User: The target is a DUF1659 domain-containing protein from Romboutsia, possibly just one domain of it: MAVTVLNNPAGLRLKFDLGKDDLTGKTKVKSKTFSNVKYNASNEDVYEVASAIESLQEYPVLEVAKIDNTTLA

The starting minibinder is: MSESSRIFRAVMLDIISGIPEKKGPNVSDVKREASILVRRVDVDDENEVERFLRSLERLMLKYNRERRVLRILRNLSMIVKKVFLGQ

Predicted starting complex, target first:
């Protein structure tokens, strides 16, 4: 009995550094996930897209993550 | 409208909305023009995606002296190529 594998589109999650709260010293962060990344996209291509998104807004990116989505049946 | 086109619009409009207008003159106009183009694309038709990319190139000619606008347009073009065309 063979397992069927469906490779769904991946997500690209970016974590943004919104700066520190001067009173608490805590770093404010915001995460955002962009849909429709090809499941077999290379790490280099994913990182290049993340870098383009970073350059289109003002907050530094703290983390770049590819979120894979696999369905097994 | 296809699910792929809905995703394309959601992704691209969200990215465009986040561009700070203080980056330079004409950024507000470019955001508006790019958003109009995004809303018209059927991403299931590769010819329409290529037409969108050519429209971005025409905007680069229109704003050819605006370095920050050119960088915005180049980054939008690269995102579309990498995510939606697989290039």
């Amino acid at each position: 009995m063979a397992v069927t594998v469906l490779n769904n589109p991946a997500g690209l999650r970016l974590k943004f550094d919104l700066g520190k709260d001067d009173l608490t010293g805590k770093t404010k962060v915001k995460s955002k996930t962009f849909s429709n990344v090809k499941y077999n996209a290379s790490n280099e291509d994913v990182y290049e897209v993340a870098s383009a998104i970073e350059s289109l807004q003002e907050y530094p990116v703290l983390e770049v993550a590819k979120i894979d989505n696999t369905t097994l049946a | 409208m296809s699910e792929s086109s809905r995703i394309f619009r959601a992704v691209m409009l969200d990215i465009i909305s986040g561009i700070p207008e203080k980056k330079g003159p004409n950024v507000s106009d470019v955001k508006r023009e790019a958003s109009i183009l995004v809303r018209r694309v059927d991403v299931d038709d590769e010819n329409e995606v290529e037409r969108f990319l050519r429209s971005l190139e025409r905007l680069m000619l229109k704003y050819n002296r605006e370095r920050r606008v050119l960088r915005i347009l180049r980054n939008l073009s690269m995102i579309v190529k990498k995510v939606f065309l697989g290039q």

Where do they meet?

Expert: The site spans a target helix bearing Asp45, Glu48, Val49, Ala52, Ile53, Ser55 and Leu56, strand residues from Lys32 to Val37, and nearby loops. The binder covers it with its first helix, the following loop and its fourth helix. All structures and outcomes here are model predictions, untested by experiment.

User: What does the binder change S28A do?

Expert: The predicted effect is neutral. Neither serine nor alanine at this spot in the second helix keeps steady contact with the target, so the starting design remains the best design so far.

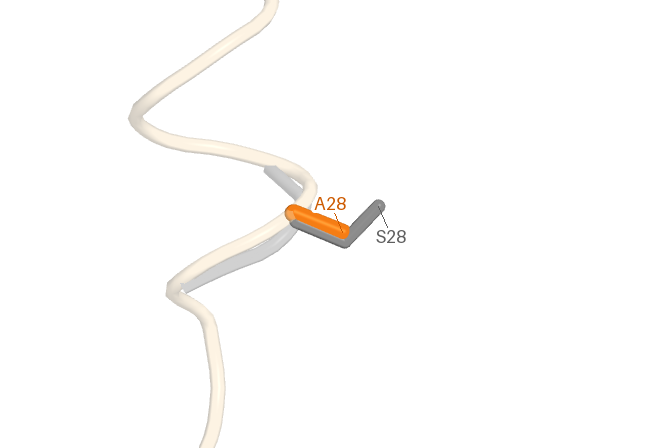
S28A, with no target residue near enough to draw; close-ups show the old side chain in gray, the new in orange and target residues in blue. The close-ups each come from a single predicted structure, whose polar contacts are dashed; some don't hold up in repeat predictions, and the text doesn't count them.

User: And F84Y?

Expert: The calculation disfavors it. Phe84, in the fourth helix, rests against target Asn36, whereas tyrosine only grazes Asn36 and Lys38. Binder Asn75 also loses its hydrogen bond to target Ser55. The added hydroxyl may keep the ring from settling, and Phe84 stays.

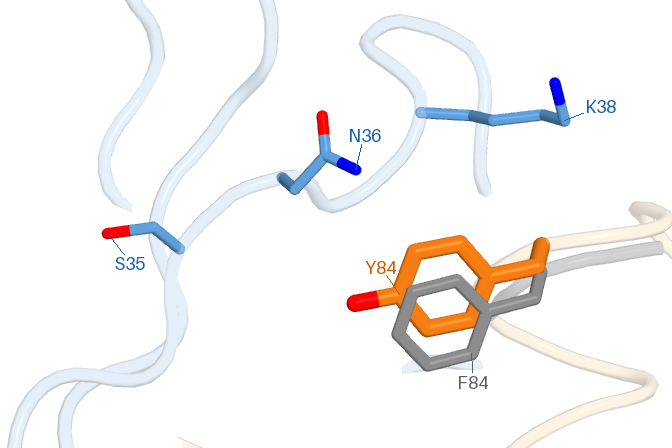
F84Y beside target Ser35, Asn36 and Lys38.

User: How does N75I fare?

Expert: The modelled interaction is about as strong as before, and the change is not kept. Isoleucine in this fourth-helix position still meets target Ala52 and Leu56 but cannot hydrogen-bond to Ser55. Elsewhere, binder Asp14 gains a salt bridge to target Lys30, while binder Lys22 loses its bridge to target Glu58. Such shifts may cancel out.

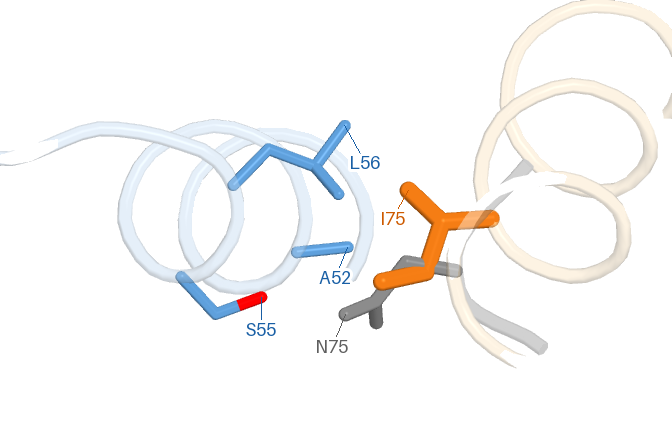
N75I with target Ala52, Ser55 and Leu56.

User: What about I79P?

Expert: It is predicted to destabilize the complex. Ile79 lies on target Val49 and Ala52, while proline touches Val49 and Ile53, and the salt bridge to target Glu58 disappears. Proline lacks the amide hydrogen that helices rely on, so it probably distorts the fourth helix. Ile79 stays.

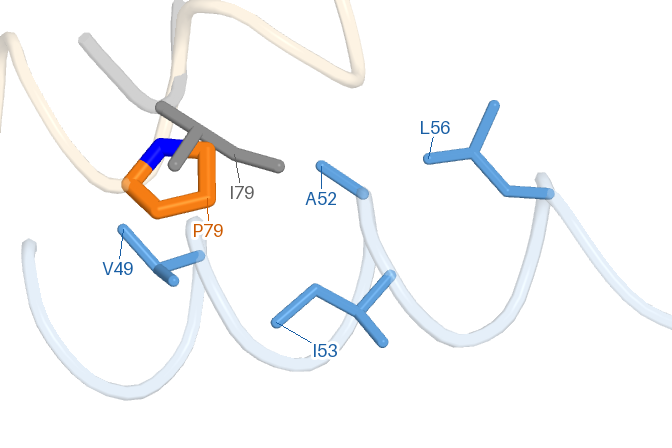
I79P among target Val49, Ala52, Ile53 and Leu56.

User: What happens with I72W?

Expert: The predicted effect is negative, so Ile72 remains. Both side chains reach from the fourth helix to target Leu56, and the variant even adds packing elsewhere. The contacts do not explain the result, though the bulky ring may fit awkwardly.

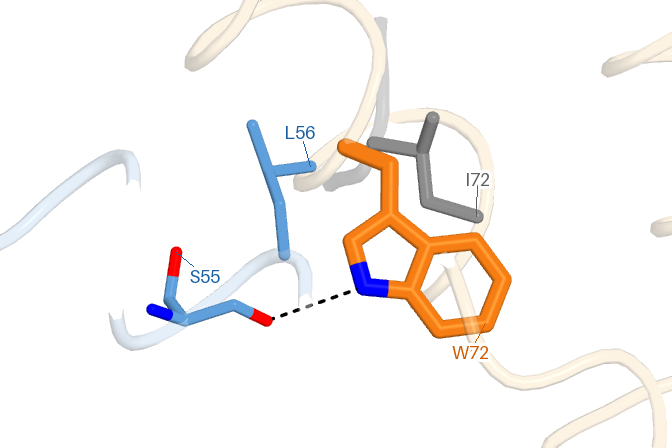
I72W near target Ser55 and Leu56.

User: And I19Q?

Expert: The calculation strongly disfavors it, and it is dropped. Ile19, in the loop after the first helix, packs against target Leu56. With glutamine, no reliable bound arrangement emerges. A polar amide is probably a poor cover for that hydrophobic leucine.

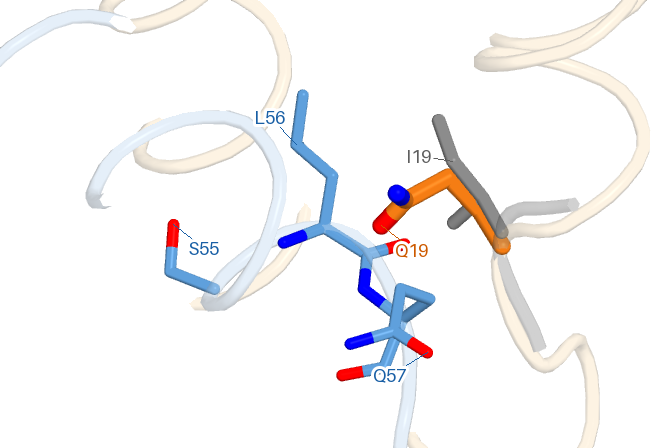
I19Q, laid onto the earlier design's pose, with target Ser55, Leu56 and Gln57.

User: What does D14N do?

Expert: It leaves predicted stability about the same. Asp14, in the first helix, forms a salt bridge with target Lys32, and asparagine offers a hydrogen bond instead. A neutral polar partner seems sufficient, but Asp14 is retained.

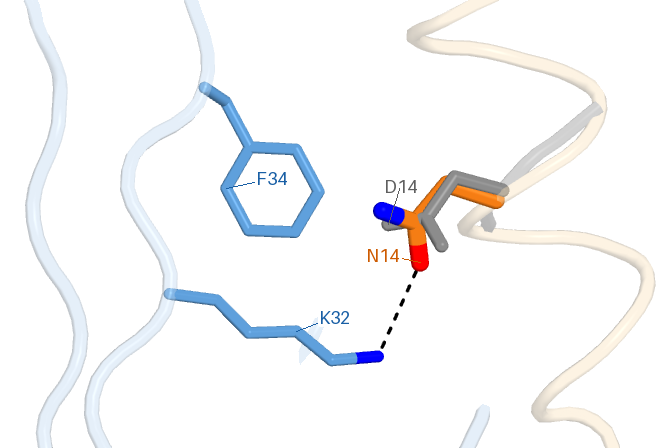
D14N beside target Lys32 and Phe34.

User: How about I79T?

Expert: The modelled interaction gets much weaker. Where isoleucine covers target Val49 and Ala52, threonine leaves the binder without a dependable pose. It is branched like isoleucine, but smaller and polar, which likely suits this nonpolar patch badly. Ile79 stays.

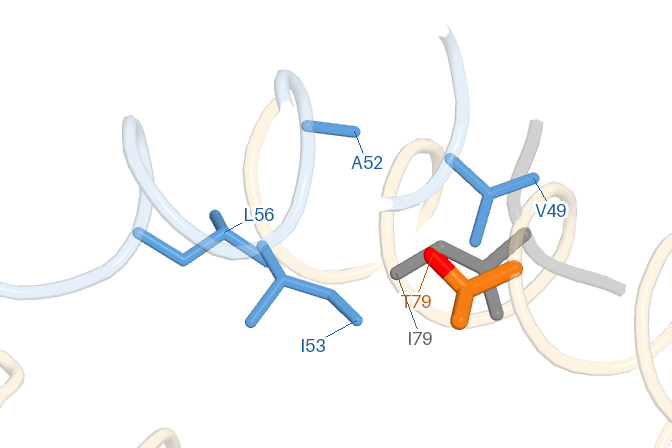
I79T with target Val49, Ala52, Ile53 and Leu56.

User: What about D14F together with L85M?

Expert: The pair is predicted to destabilize the complex greatly, and neither is kept. Phe14 packs on target Lys32 and Phe34 but gives up the salt bridge. At the binder's tail, methionine only brushes target Lys38, as leucine does. Leaving Lys32 without a polar partner could be costly, but this variant cannot separate the two changes.

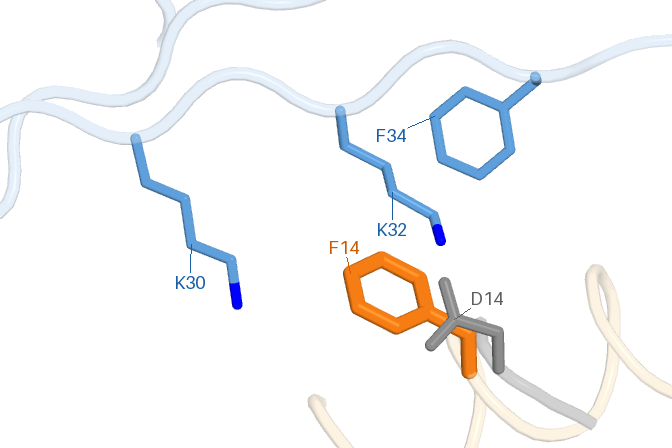
D14F with target Lys30, Lys32 and Phe34.

User: And I79L?

Expert: Its predicted effect is negative. Leucine keeps target Val49 and Ala52 and adds Ile53, while binder Ile15 shifts from Ile53 to Leu56. Since leucine matches isoleucine in size and hydrophobicity, shape probably matters here, perhaps through the fit with Ile15. Isoleucine is retained.

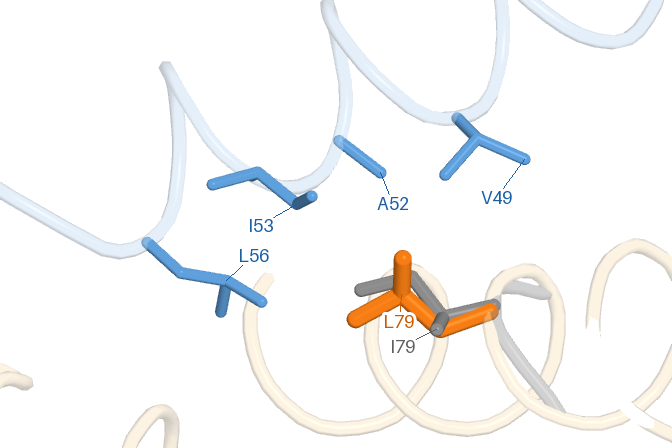
I79L among target Val49, Ala52, Ile53 and Leu56.

User: What comes of I19E?

Expert: The predicted effect is strongly negative, so Ile19 stays. Its packing on target Leu56 gives way to an uncertain binding arrangement, as with glutamine. The neutral and the charged side chain both fare badly, which suggests that losing the hydrophobic contact is the shared problem.

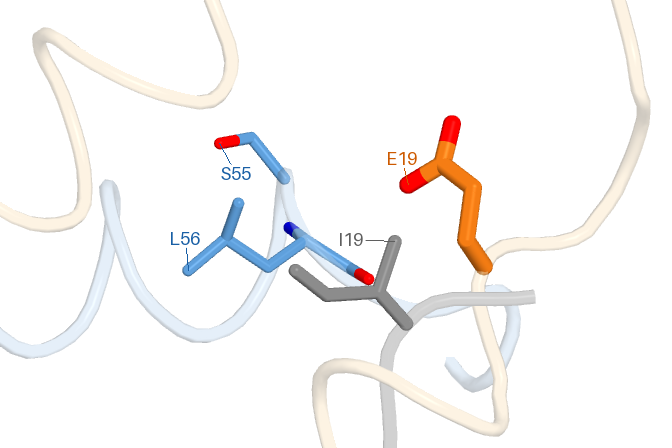
I19E near target Ser55 and Leu56.

User: What does V83M do?

Expert: It is predicted to stabilize the complex, making this variant the best design so far. Near the end of the fourth helix, methionine keeps valine's packing on target Val49 and adds a backbone hydrogen bond with target Asn36. Removing valine's branch beside the main chain may let the helix end settle against the strand.

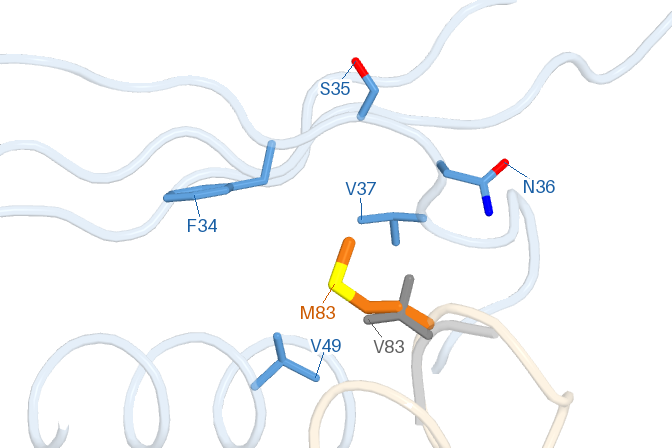
V83M with target Phe34, Ser35, Asn36, Val37 and Val49.

User: And F84T on that design?

Expert: The modelled interaction gets weaker. Threonine makes no lasting target contact, whereas phenylalanine lies against target Asn36. Binder Val11 gains packing on target Phe34, apparently without making up the difference. Together with the tyrosine result, this suggests that a plain nonpolar ring fits best, and Phe84 stays.

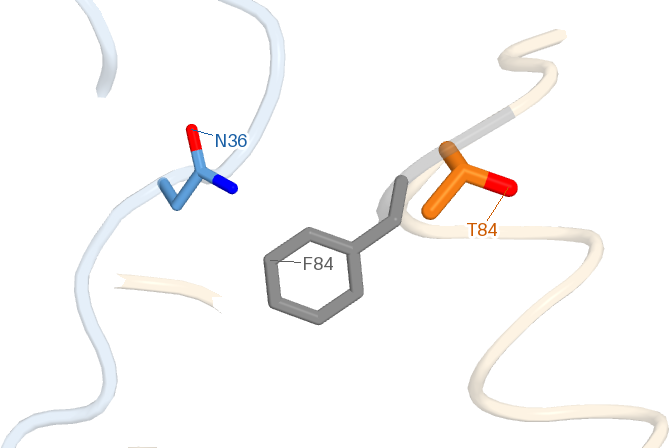
F84T beside target Asn36.

User: How does V11L fare?

Expert: The calculation shows no real preference, so Val11 remains. From the first helix, valine only skims target Phe34 and Ser35, while the longer leucine packs on Phe34. However, binder Phe84 loses its contact with target Asn36, which may offset the gain.

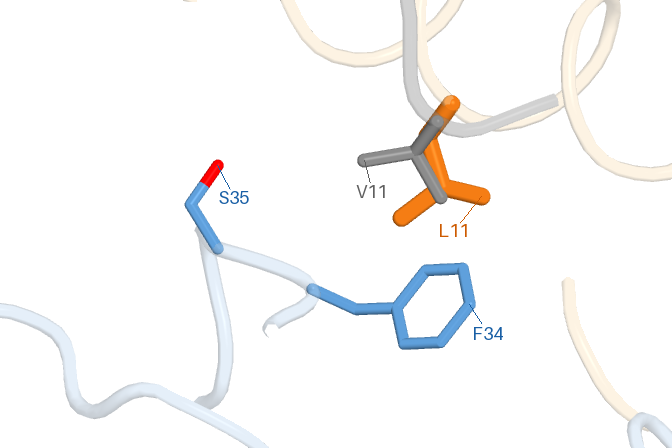
V11L with target Phe34 and Ser35.

User: What about M78I?

Expert: The predicted effect is positive, and Ile78 joins Met83 in the best design so far. In this fourth-helix position, methionine touches target Glu48 and Val49, while isoleucine touches Glu48 and Ala52. A shorter, less flexible side chain may sit more snugly over the small alanine.

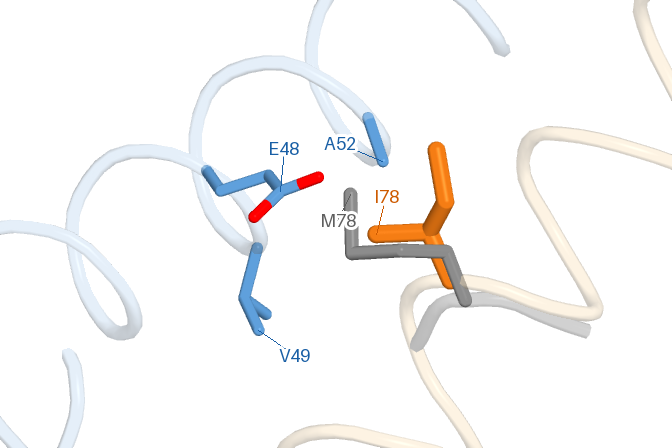
M78I with target Glu48, Val49 and Ala52.

User: And V49A with M83A, both in the binder?

Expert: The calculation favors the pair, and both enter the best design so far. Binder position 49, in the third helix, has no steady target contact before or after. Ala83 keeps methionine's contact with the target's own Val49, adds target Val37, and forms a backbone-to-backbone hydrogen bond with target Lys38. Binder Ile79 gains packing on target Val49, while binder Lys82 moves its packing from that valine to Glu48. A small side chain may let the backbones approach, though neither change is tested alone.

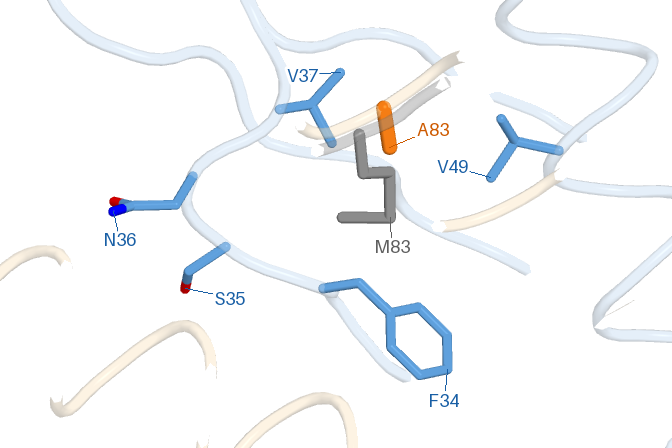
M83A with target Phe34, Ser35, Asn36, Val37 and Val49.

User: What happens with N75V?

Expert: The modelled interaction gets far weaker, and Asn75 stays. Valine still touches target Ala52 and Leu56, but binder Ile78 loses target Ala52 and binder Ala83 loses target Val37, suggesting that the helix sits differently. Asn75 has no steady bond to target Ser55 in this design, and isoleucine is tolerated in the starting one, so lost polarity alone is an unlikely explanation. Valine's shorter reach or the intervening changes may matter.

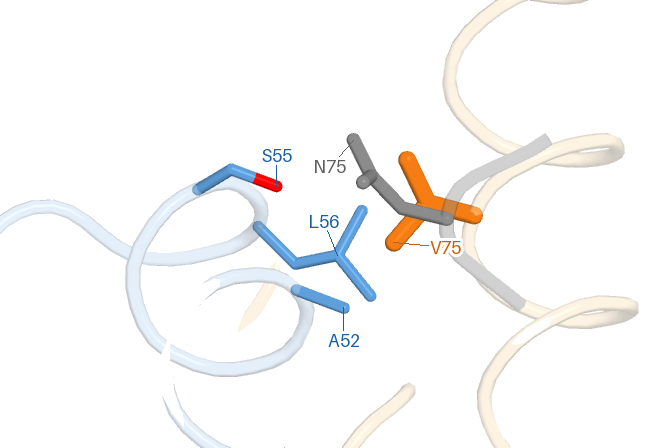
N75V near target Ala52, Ser55 and Leu56.

User: And S4E?

Expert: The predicted effect is negligible, and Ser4 is kept. Early in the first helix, serine and glutamate both only graze target Asn36. Binder Ile7 loses its contact with target Ser35 at no apparent cost.

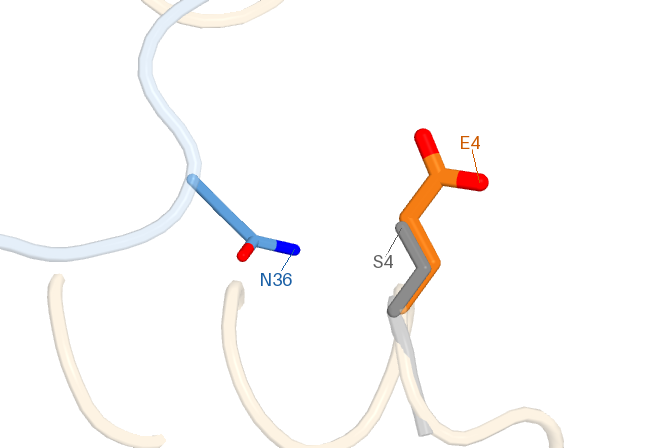
S4E beside target Asn36.

User: What does I79L do in the current design?

Expert: It is again predicted to destabilize the complex. Isoleucine now spans target Val49, Ala52 and Ile53, and leucine misses Ala52. Binder Leu76 loses target Leu56 and binder Ala83 loses target Val37, although Ile78 and Phe84 gain contacts. Leucine's different branching seems to disturb its neighbors, so Ile79 stays.

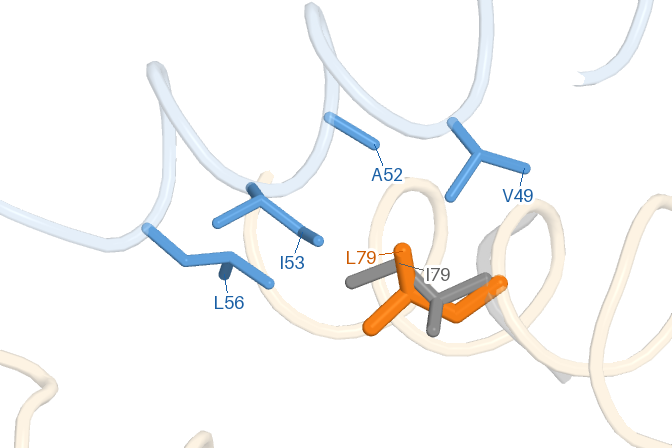
I79L in the later design, with target Val49, Ala52, Ile53 and Leu56.

User: Which design is best overall?

Expert: It is the one carrying V49A, M78I and V83A relative to the start: MSESSRIFRAVMLDIISGIPEKKGPNVSDVKREASILVRRVDVDDENEAERFLRSLERLMLKYNRERRVLRILRNLSIIVKKAFLGQ

The calculation favors it over the starting design by a wide margin, and its interface is predicted with confidence.

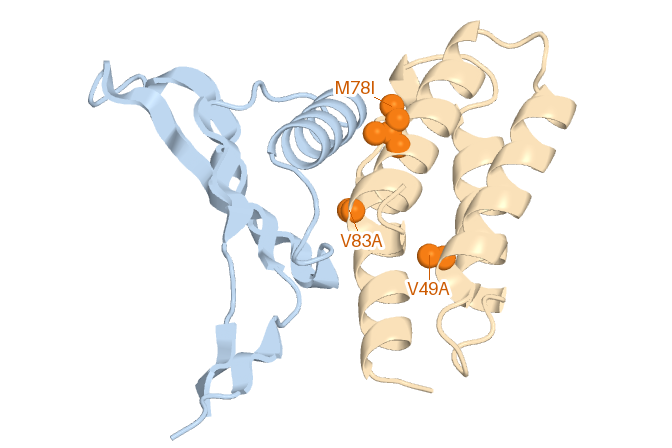
The final complex, with the target in pale blue, the binder in pale orange and side chains that differ from the start as orange spheres.

User: So what does this target want from a binder?

Expert: The predictions favor well-fitted hydrophobic cover for the target helix. Binder Ile19, Ile72 and Leu76 gather around target Leu56, Ile79 spans target Val49, Ala52 and Ile53, and Ile15 links target Ile53 with Phe34. Isoleucine is preferred to every alternative tried at 19 and 79, and to methionine at 78.

Toward the target strand, they favor Phe84 against Asn36 and a residue at 83 that allows backbone hydrogen bonding: methionine or, alongside binder V49A, alanine. Around the edge, the best design pairs binder Lys82 with target Asp45 and Glu48, binder Lys22 with target Glu58, and binder Asp14 with target Lys32. The lysines are never varied, while asparagine serves about equally at 14.

The predictions argue against polar residues at 19, proline, threonine or leucine at 79, tryptophan at 72, valine at 75, tyrosine or threonine at 84, and D14F combined with L85M. Extra contacts alone do not ensure stronger predicted binding, so each side chain is best judged by how it fits both the target and its neighbors.